A single tyrosine stood out at this site, the only aromatic side chain on the stretch of target that the binder covered. Around it lay an isoleucine, a few small or polar residues, and a run of glutamates that made one side of the surface strongly acidic. The target was the MSP domain-containing protein of the hookworm *Ancylostoma ceylanicum*, and the binder was a nanobody, numbered here sequentially along the chain. Structures and outcomes alike were computed, not measured: each verdict was a model's estimate of how well the interface would hold.

Target sequence: MRIPIREDTIIAKKLPISNPYSIPRTFRISSSRPEIVEVGEEVLNINGLGSTTTTLYFNNVVRSPVRFEVLIFVFNAESGQQEETIMLNVTFTEE

Starting nanobody sequence: QVQLQESGGGLVQPGGSLRLSCAASGTSFSLNVVGWYRQAPGKERELVASIFRRDRTKYAESVEGRFTISRDNVKNTLYLQMNSLKPEDTAMYYCRDYKDDSWGQGTQVTVSS

The predicted pose of the binder on its target:
Amino acid sequence: MRIPIREDTIIAKKLPISNPYSIPRTFRISSSRPEIVEVGEEVLNINGLGSTTTTLYFNNVVRSPVRFEVLIFVFNAESGQQEETIMLNVTFTEE
Amino acid sequence: QVQLQESGGGLVQPGGSLRLSCAASGTSFSLNVVGWYRQAPGKERELVASIFRRDRTKYAESVEGRFTISRDNVKNTLYLQMNSLKPEDTAMYYCRDYKDDSWGQGTQVTVSS
């Protein structure tokens, strides 16, 4: 994702999260770098084999062209087990 | 449908204070990233302040220390307390909800002696 470094910007994007189980489950979503990518809806209740979205907010925290690796963790809220890890390559660019 | 309505602008002398309000309907500010932008005549719209989850805040360098962003989740209202106002703060001020990419209609702030 490109974020102009000359502007103080925040960009919102939706991330689909799916429930791989056949019964309703609750998931917790977190970011490895919340100062760069913040998760809006951190707790998601999803019907069996269904999906929903959470919002990711990308925050321009640097004034130079850089790339960050940010991990989005998906945990089972009841067991605490890590279900999925999504890697984001966040690139701040000079326009 | 998301609707944002700003209020509280007006004419004030340099060094004065104003508090802007942004009432929202059709969305809940409590979990959204929301903020204030301003646009002076002949200039591009610029970010003034944003408030994130758990009330983490971000300010433009030009207003830091003078402006305070806050929200009231019960009233679903975003605020901007503007202190020590300067003529360069003169602008139309807009409320924005990033989740829904929604803007208010704006409220004018004029700082003049």

The tyrosine was Y57 of the target, with I10 beside it and E38, E41 and E42 along the acidic side. In the starting design, binder residues V33 (CDR1) and Y98 (CDR3) lay against I10 and Y57, while F52 (CDR2) covered I10, E38 and N59. Charge did the rest: R53 and R54 paired with E42, R56 with E38, K58 with D8, and K99 with E41. This design was the first incumbent.

The first variant carried two swaps in CDR3, R to L at position 96 and Y to I at position 98. R96 had only grazed I10, whereas Y98 had rested on both I10 and Y57. The predicted change in binding was a decrease, and a large one, so the starting design remained the incumbent. The model did not place the new side chains reliably, so contacts could not explain the result; the loss of an aromatic ring facing Y57 was one possible cause.

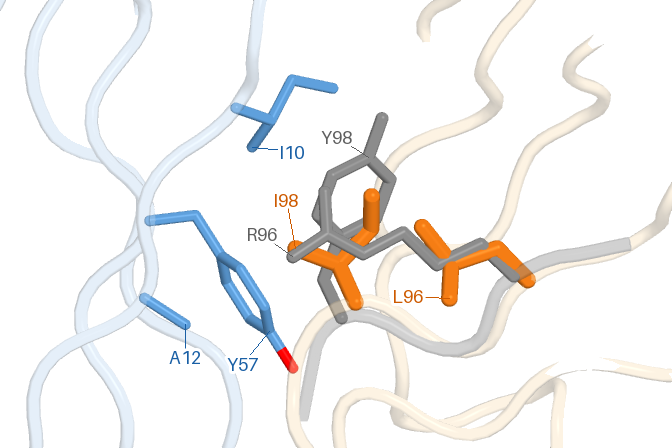
Binder swaps R96L and Y98I near target residues I10, A12 and Y57, with the old side chains in gray, the new ones in orange and the target in blue. Only one of the repeated predictions is pictured each time, with dashes for its possible hydrogen bonds; the description keeps to bonds found in a majority of the models.

The second variant turned to CDR2, with R to K at positions 53 and 54. R53 had bonded to the backbone of G40 and formed a salt bridge with E42, which R54 also engaged. Introduced into this binder, the pair was predicted to be a neutral change, and it was not carried forward. K53 kept the salt bridge with E42 and hydrogen-bonded to the backbone of V39 and G40, while K54 made no lasting contact. Retained positive charge at position 53 probably accounted for the parity.

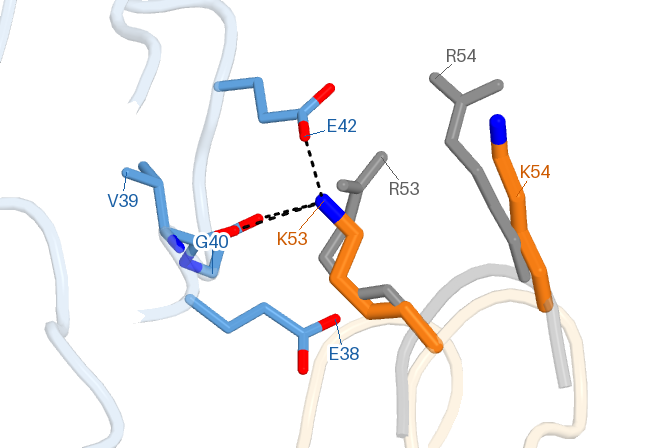
Binder swaps R53K and R54K beside target residues E38, V39, G40 and E42.

In the third variant, F became M at position 52, the CDR2 residue that had covered I10, E38 and N59. With this swap installed, the nanobody was predicted to prove an inferior binder, and the incumbent stood. M52 had no dependable placement in the model, so the contacts left the result unexplained.

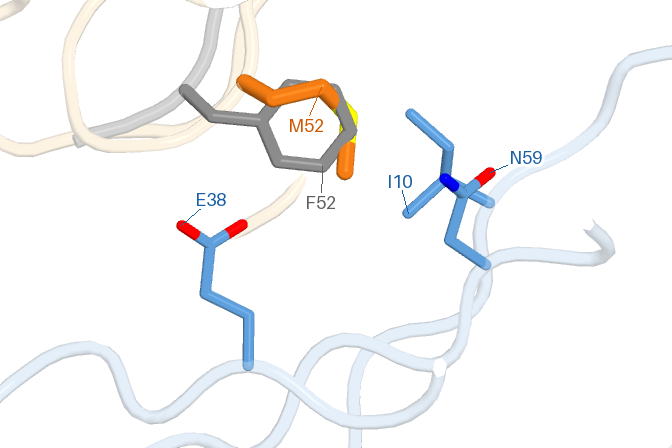
Binder swap F52M beside target residues I10, E38 and N59.

Three swaps came together in the fourth variant: N to Q at position 32 and V to M at position 34, both in CDR1, and R to V at position 53. N32 had brushed Y57, V34 had not engaged the target, and R53 had held G40 and E42. Predicted affinity went up, and this variant became the incumbent. Q32 now hydrogen-bonded to Y57 and to the backbone of G40, while V53 lay against E38 and Y57. The backbones of V53 and R54 both bonded to E38, although R56 lost its salt bridge there. A longer polar side chain at 32 and an apolar one at 53 plausibly suited Y57, but the three swaps were not separated, and M34 touched nothing on the target.

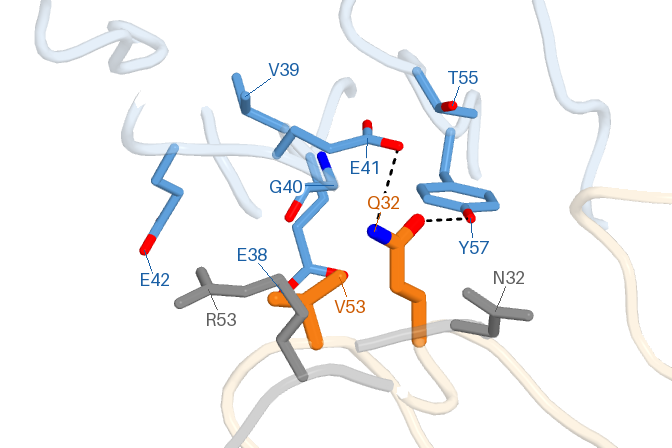
Binder swaps R53V and N32Q among target residues E38, V39, G40, E41, E42, T55 and Y57.

The fifth variant shortened that new valine, V to A at position 53. V53 had bonded to E38 through its backbone and rested on E38 and Y57. The variant showed reduced predicted binding to the target, and V53 was retained. A53 kept the backbone bond and its contact with E38, and R56 regained its salt bridge with E38, but the contact with Y57 was gone. Alanine was probably too small to cover the tyrosine.

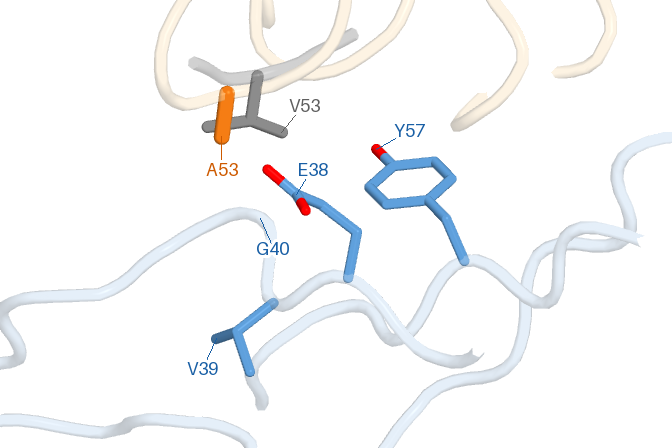
Binder swap V53A beside target residues E38, V39, G40 and Y57.

The sixth variant replaced F with S at position 29, a CDR1 residue that sat away from the target. After this swap, the nanobody was expected to show a gain in affinity over the incumbent, whose place it took. S29 did not reach the target either, so the contacts offered no explanation for the gain.

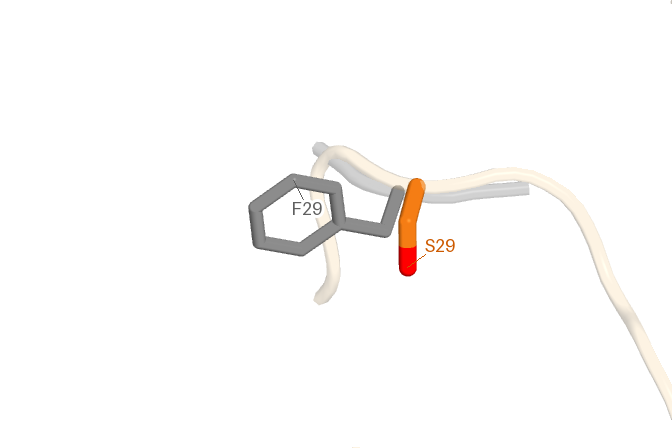
Binder swap F29S in CDR1, with no target residue close enough to be drawn.

In the seventh variant, K became R at position 58 in CDR2, R became K at 96, and Y became N at 98. In the incumbent, K58 had only brushed N59, R96 had hydrogen-bonded to T9, and Y98 had covered I10 and Y57. The predicted change in binding was a decrease, and none of the three was kept. R58 gained hydrogen bonds to N59 and the backbone of E7, and the binder's Y37 bonded to the backbone of D8. Against that, K96 lost T9 and V53 lost Y57. N98 still met I10 and Y57, but a small polar side chain was probably a poorer match for them than an aromatic one. The swaps were not tested apart here.

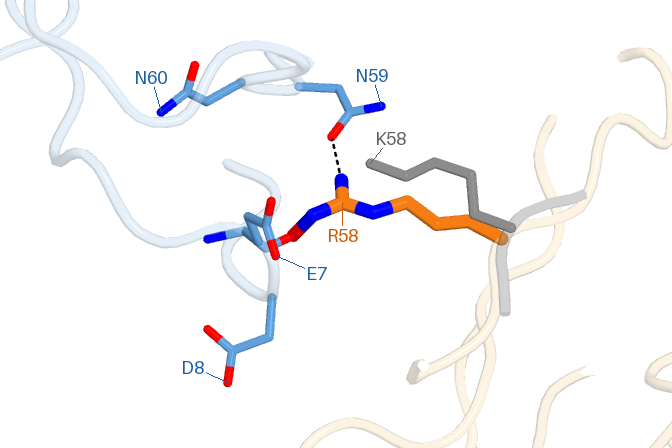
Binder swap K58R beside target residues E7, D8, N59 and N60.

The eighth variant changed position 98 alone, Y to E, again replacing the ring that lay on I10 and Y57. Introduced into this binder, the swap was predicted to be a severe setback for binding, and Y98 stayed. E98 occupied the same ground, but V53 lost its contact with Y57 and R54 its backbone bond to E38. A negative charge was likely a poor partner for apolar I10 on so acidic a surface.

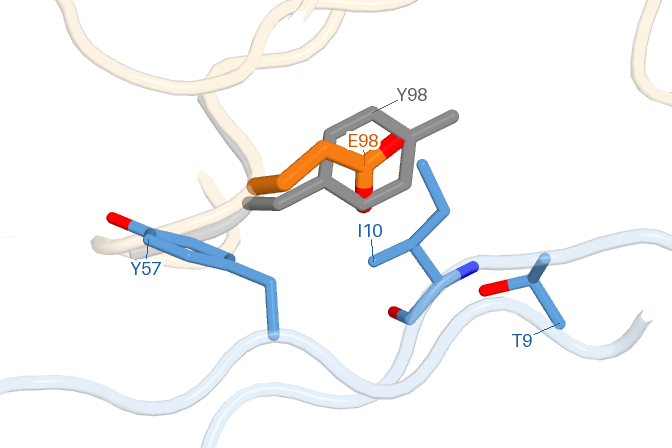
Binder swap Y98E beside target residues T9, I10 and Y57.

The ninth variant made a small change in CDR1, S to T at position 28, where the serine had no contact with the target. With the swap installed, the nanobody was predicted to prove an equivalent binder, and the incumbent was unchanged. T28 also stayed clear of the target, in keeping with a similar side chain placed outside the interface.

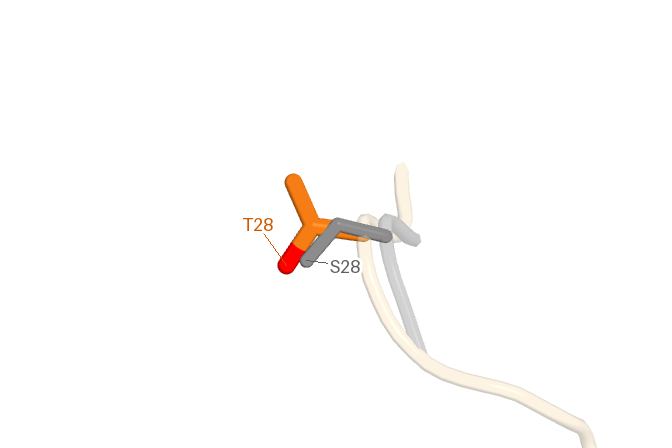
Binder swap S28T in CDR1, with no target residue close enough to be drawn.

The tenth variant returned to position 58, K to H, where the lysine had made no more than a passing contact with N59. Predicted affinity stayed about the same, and K58 was retained. H58 held nothing on the target; with so little contact to lose, parity was unsurprising.

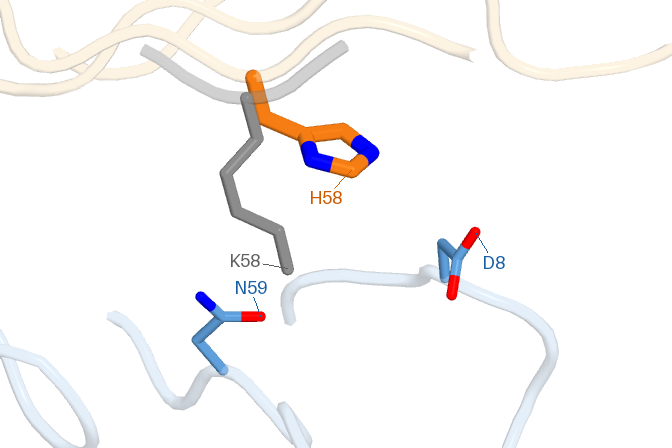
Binder swap K58H beside target residues D8 and N59.

The eleventh variant joined V to I at position 33 in CDR1 with S to P at position 50 in CDR2. V33 had lain against I10 and Y57, and S50 had just reached I10. The variant showed reduced predicted binding to the target, and neither swap was kept. I33 held the same two residues and P50 settled on I10, yet R54 lost its backbone bond to E38. The extra bulk may have shifted CDR2, though which swap was responsible remained open.

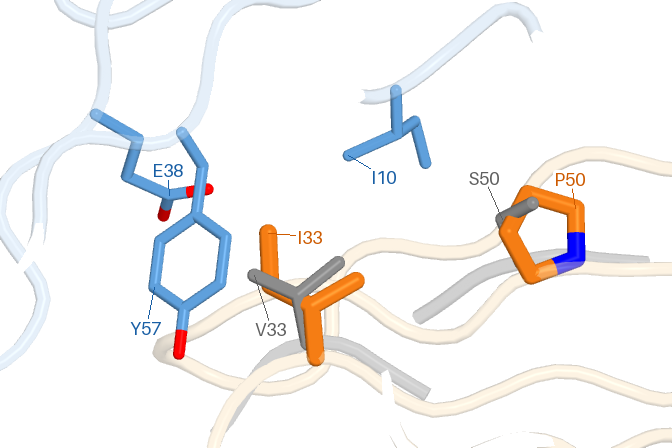
Binder swaps V33I and S50P beside target residues I10, E38 and Y57.

The twelfth variant tested K to N at position 58, the same lysine at the edge of N59. After the swap, the nanobody was expected to show rough parity in affinity with the incumbent, which was kept. N58 made no stable contact, while Y37 gained a hydrogen bond to D8. As with histidine, the position seemed to contribute little.

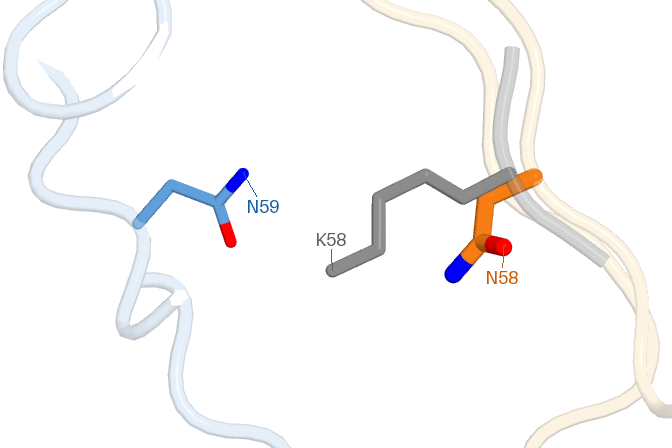
Binder swap K58N beside target residue N59.

The thirteenth variant paired F to M at position 52 with R to I at position 56, both in CDR2. In the incumbent, F52 had covered I10 and N59, and R56 had skimmed P34, E35 and N59. The predicted change in binding was an increase, and the variant became the incumbent. M52 now reached E38 as well as I10 and N59. I56 touched nothing firmly, but R54 came to rest on P34 and E38, giving up its salt bridge with E42. Apolar M52 probably suited I10, yet the credit could not be divided between the two swaps.

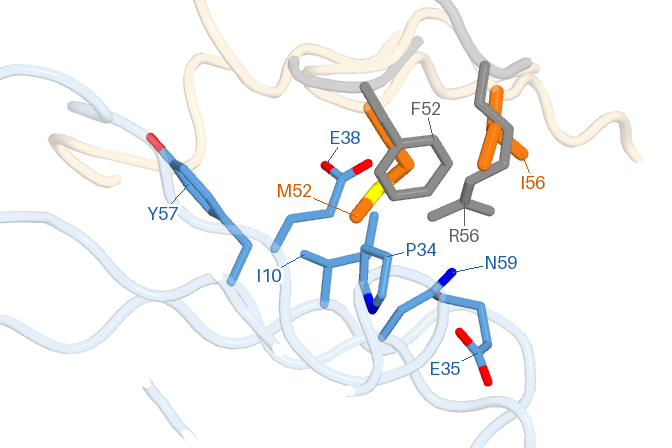
Binder swaps F52M and R56I among target residues I10, P34, E35, E38, Y57 and N59.

The fourteenth variant placed V at position 98 in place of Y, which in this incumbent rested on I10. Introduced into this binder, the swap was predicted to be a setback for binding, and Y98 was retained. V98 met both I10 and Y57, but M52 lost its hold on I10. A smaller side chain without a ring probably covered this apolar patch less well.

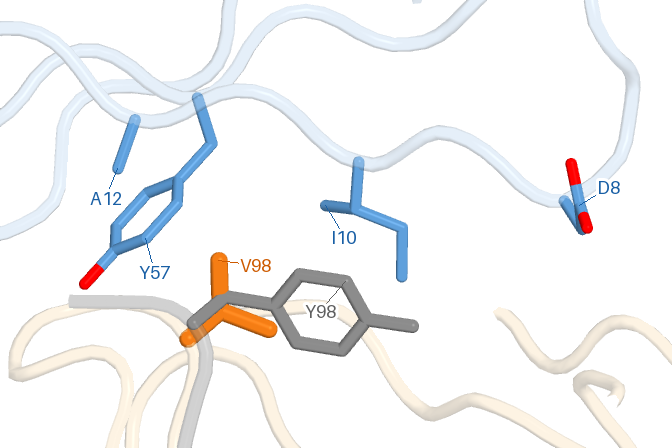
Binder swap Y98V beside target residues D8, I10, A12 and Y57.

Three swaps made up the fifteenth variant: R to Y at position 54, I to L at 56, and Y to N at 98. R54 had lain on P34 and E38 and bonded to E38 through its backbone, I56 had been idle, and Y98 had covered I10. With these swaps installed, the nanobody was predicted to prove a far inferior binder, and the incumbent stood. None of the new side chains was placed with confidence, so the cause could not be read from contacts or assigned to one swap.

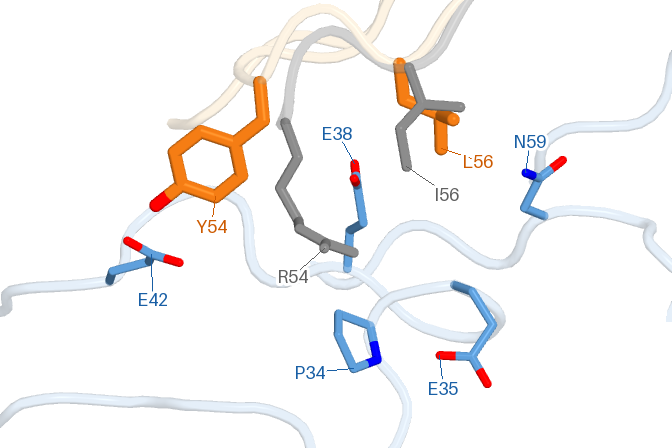
Binder swaps R54Y and I56L laid onto the earlier design's pose, near target residues P34, E35, E38, E42 and N59.

The sixteenth variant stripped two CDR2 side chains to glycine, M to G at position 52 and R to G at position 54. M52 had covered I10, E38 and N59, and R54 had rested on P34 and E38. Predicted affinity went down by a large margin, and both original residues were kept. G52 scarcely met E38, while G54 preserved only the backbone bond to E38. The missing side-chain bulk was the likely cause, with the two losses unseparated.

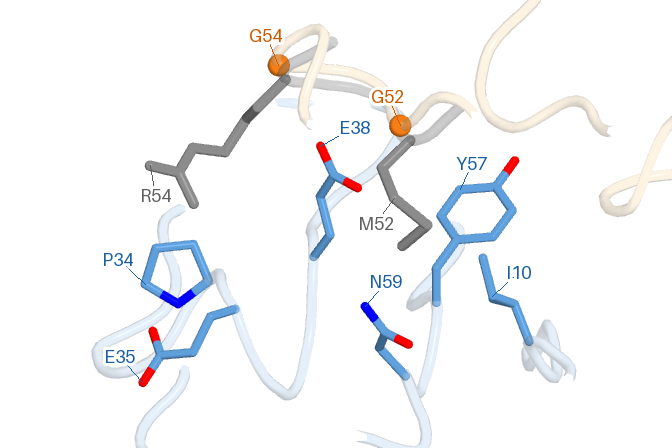
Binder swaps M52G and R54G among target residues I10, P34, E35, E38, Y57 and N59.

The seventeenth variant enlarged position 53, V to W, where the valine had lain on E38 and Y57. The variant showed reduced predicted binding to the target, and V53 remained. W53 kept the backbone bond to E38 and added contacts with G40, including a hydrogen bond to its backbone. It lost Y57, however, and Q32 lost its own bond to the G40 backbone. Tryptophan was probably too large to fit beside Q32.

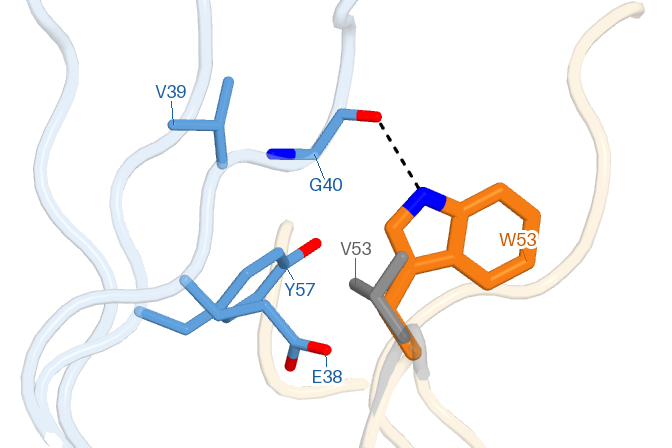
Binder swap V53W beside target residues E38, V39, G40 and Y57.

The best design overall was therefore the thirteenth variant, which differed from the start by F29S, N32Q, V34M, F52M, R53V and R56I. It was predicted to bind far better than the starting design, with moderate confidence in its interface.

Final nanobody sequence: QVQLQESGGGLVQPGGSLRLSCAASGTSSSLQVMGWYRQAPGKERELVASIMVRDITKYAESVEGRFTISRDNVKNTLYLQMNSLKPEDTAMYYCRDYKDDSWGQGTQVTVSS

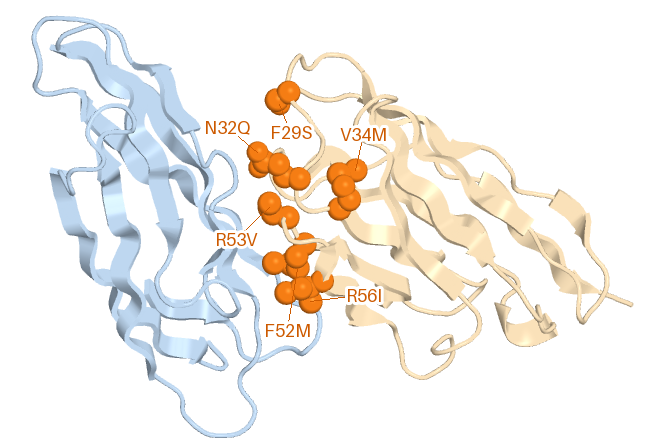
The whole final complex, with the target in pale blue, the binder in pale orange and the side chains that differ from the start shown as orange spheres.

Taken together, the predictions favored a binder that covered I10 and Y57 with apolar and aromatic side chains and met the acidic rim at its edges. Position 98 gave the most consistent lesson. Tyrosine was preferred there: glutamate and valine each lowered the prediction alone, and isoleucine and asparagine appeared only in combinations that also fell. A negative charge was the change most clearly to avoid.

Position 53 favored a mid-sized apolar residue. Alanine and tungsten-sized bulk, in the form of tryptophan, both fell short of valine, although valine itself had arrived with two other swaps. Glutamine at 32 appeared useful for its hydrogen bonds to Y57 and G40, but it was never tested alone. Position 52 called for an apolar side chain with some reach. Methionine fared worse than phenylalanine in the starting design and was favored only later, alongside R56I, so its value seemed to depend on its surroundings.

At position 54, arginine combined contact with P34 and E38 and a backbone bond to E38; its replacements by tyrosine and glycine came only in combinations that fell sharply. K99 kept its salt bridge with E41 and was never varied, so its importance remained an inference from charge. Valine at 33 was best left alone, with the caution that isoleucine was tried only beside S50P. Position 58 tolerated histidine and asparagine, and position 28 tolerated threonine, so neither was a promising place to seek gains. The benefit of serine at 29 was a reminder that a residue outside the interface could matter to the prediction for reasons its contacts did not show.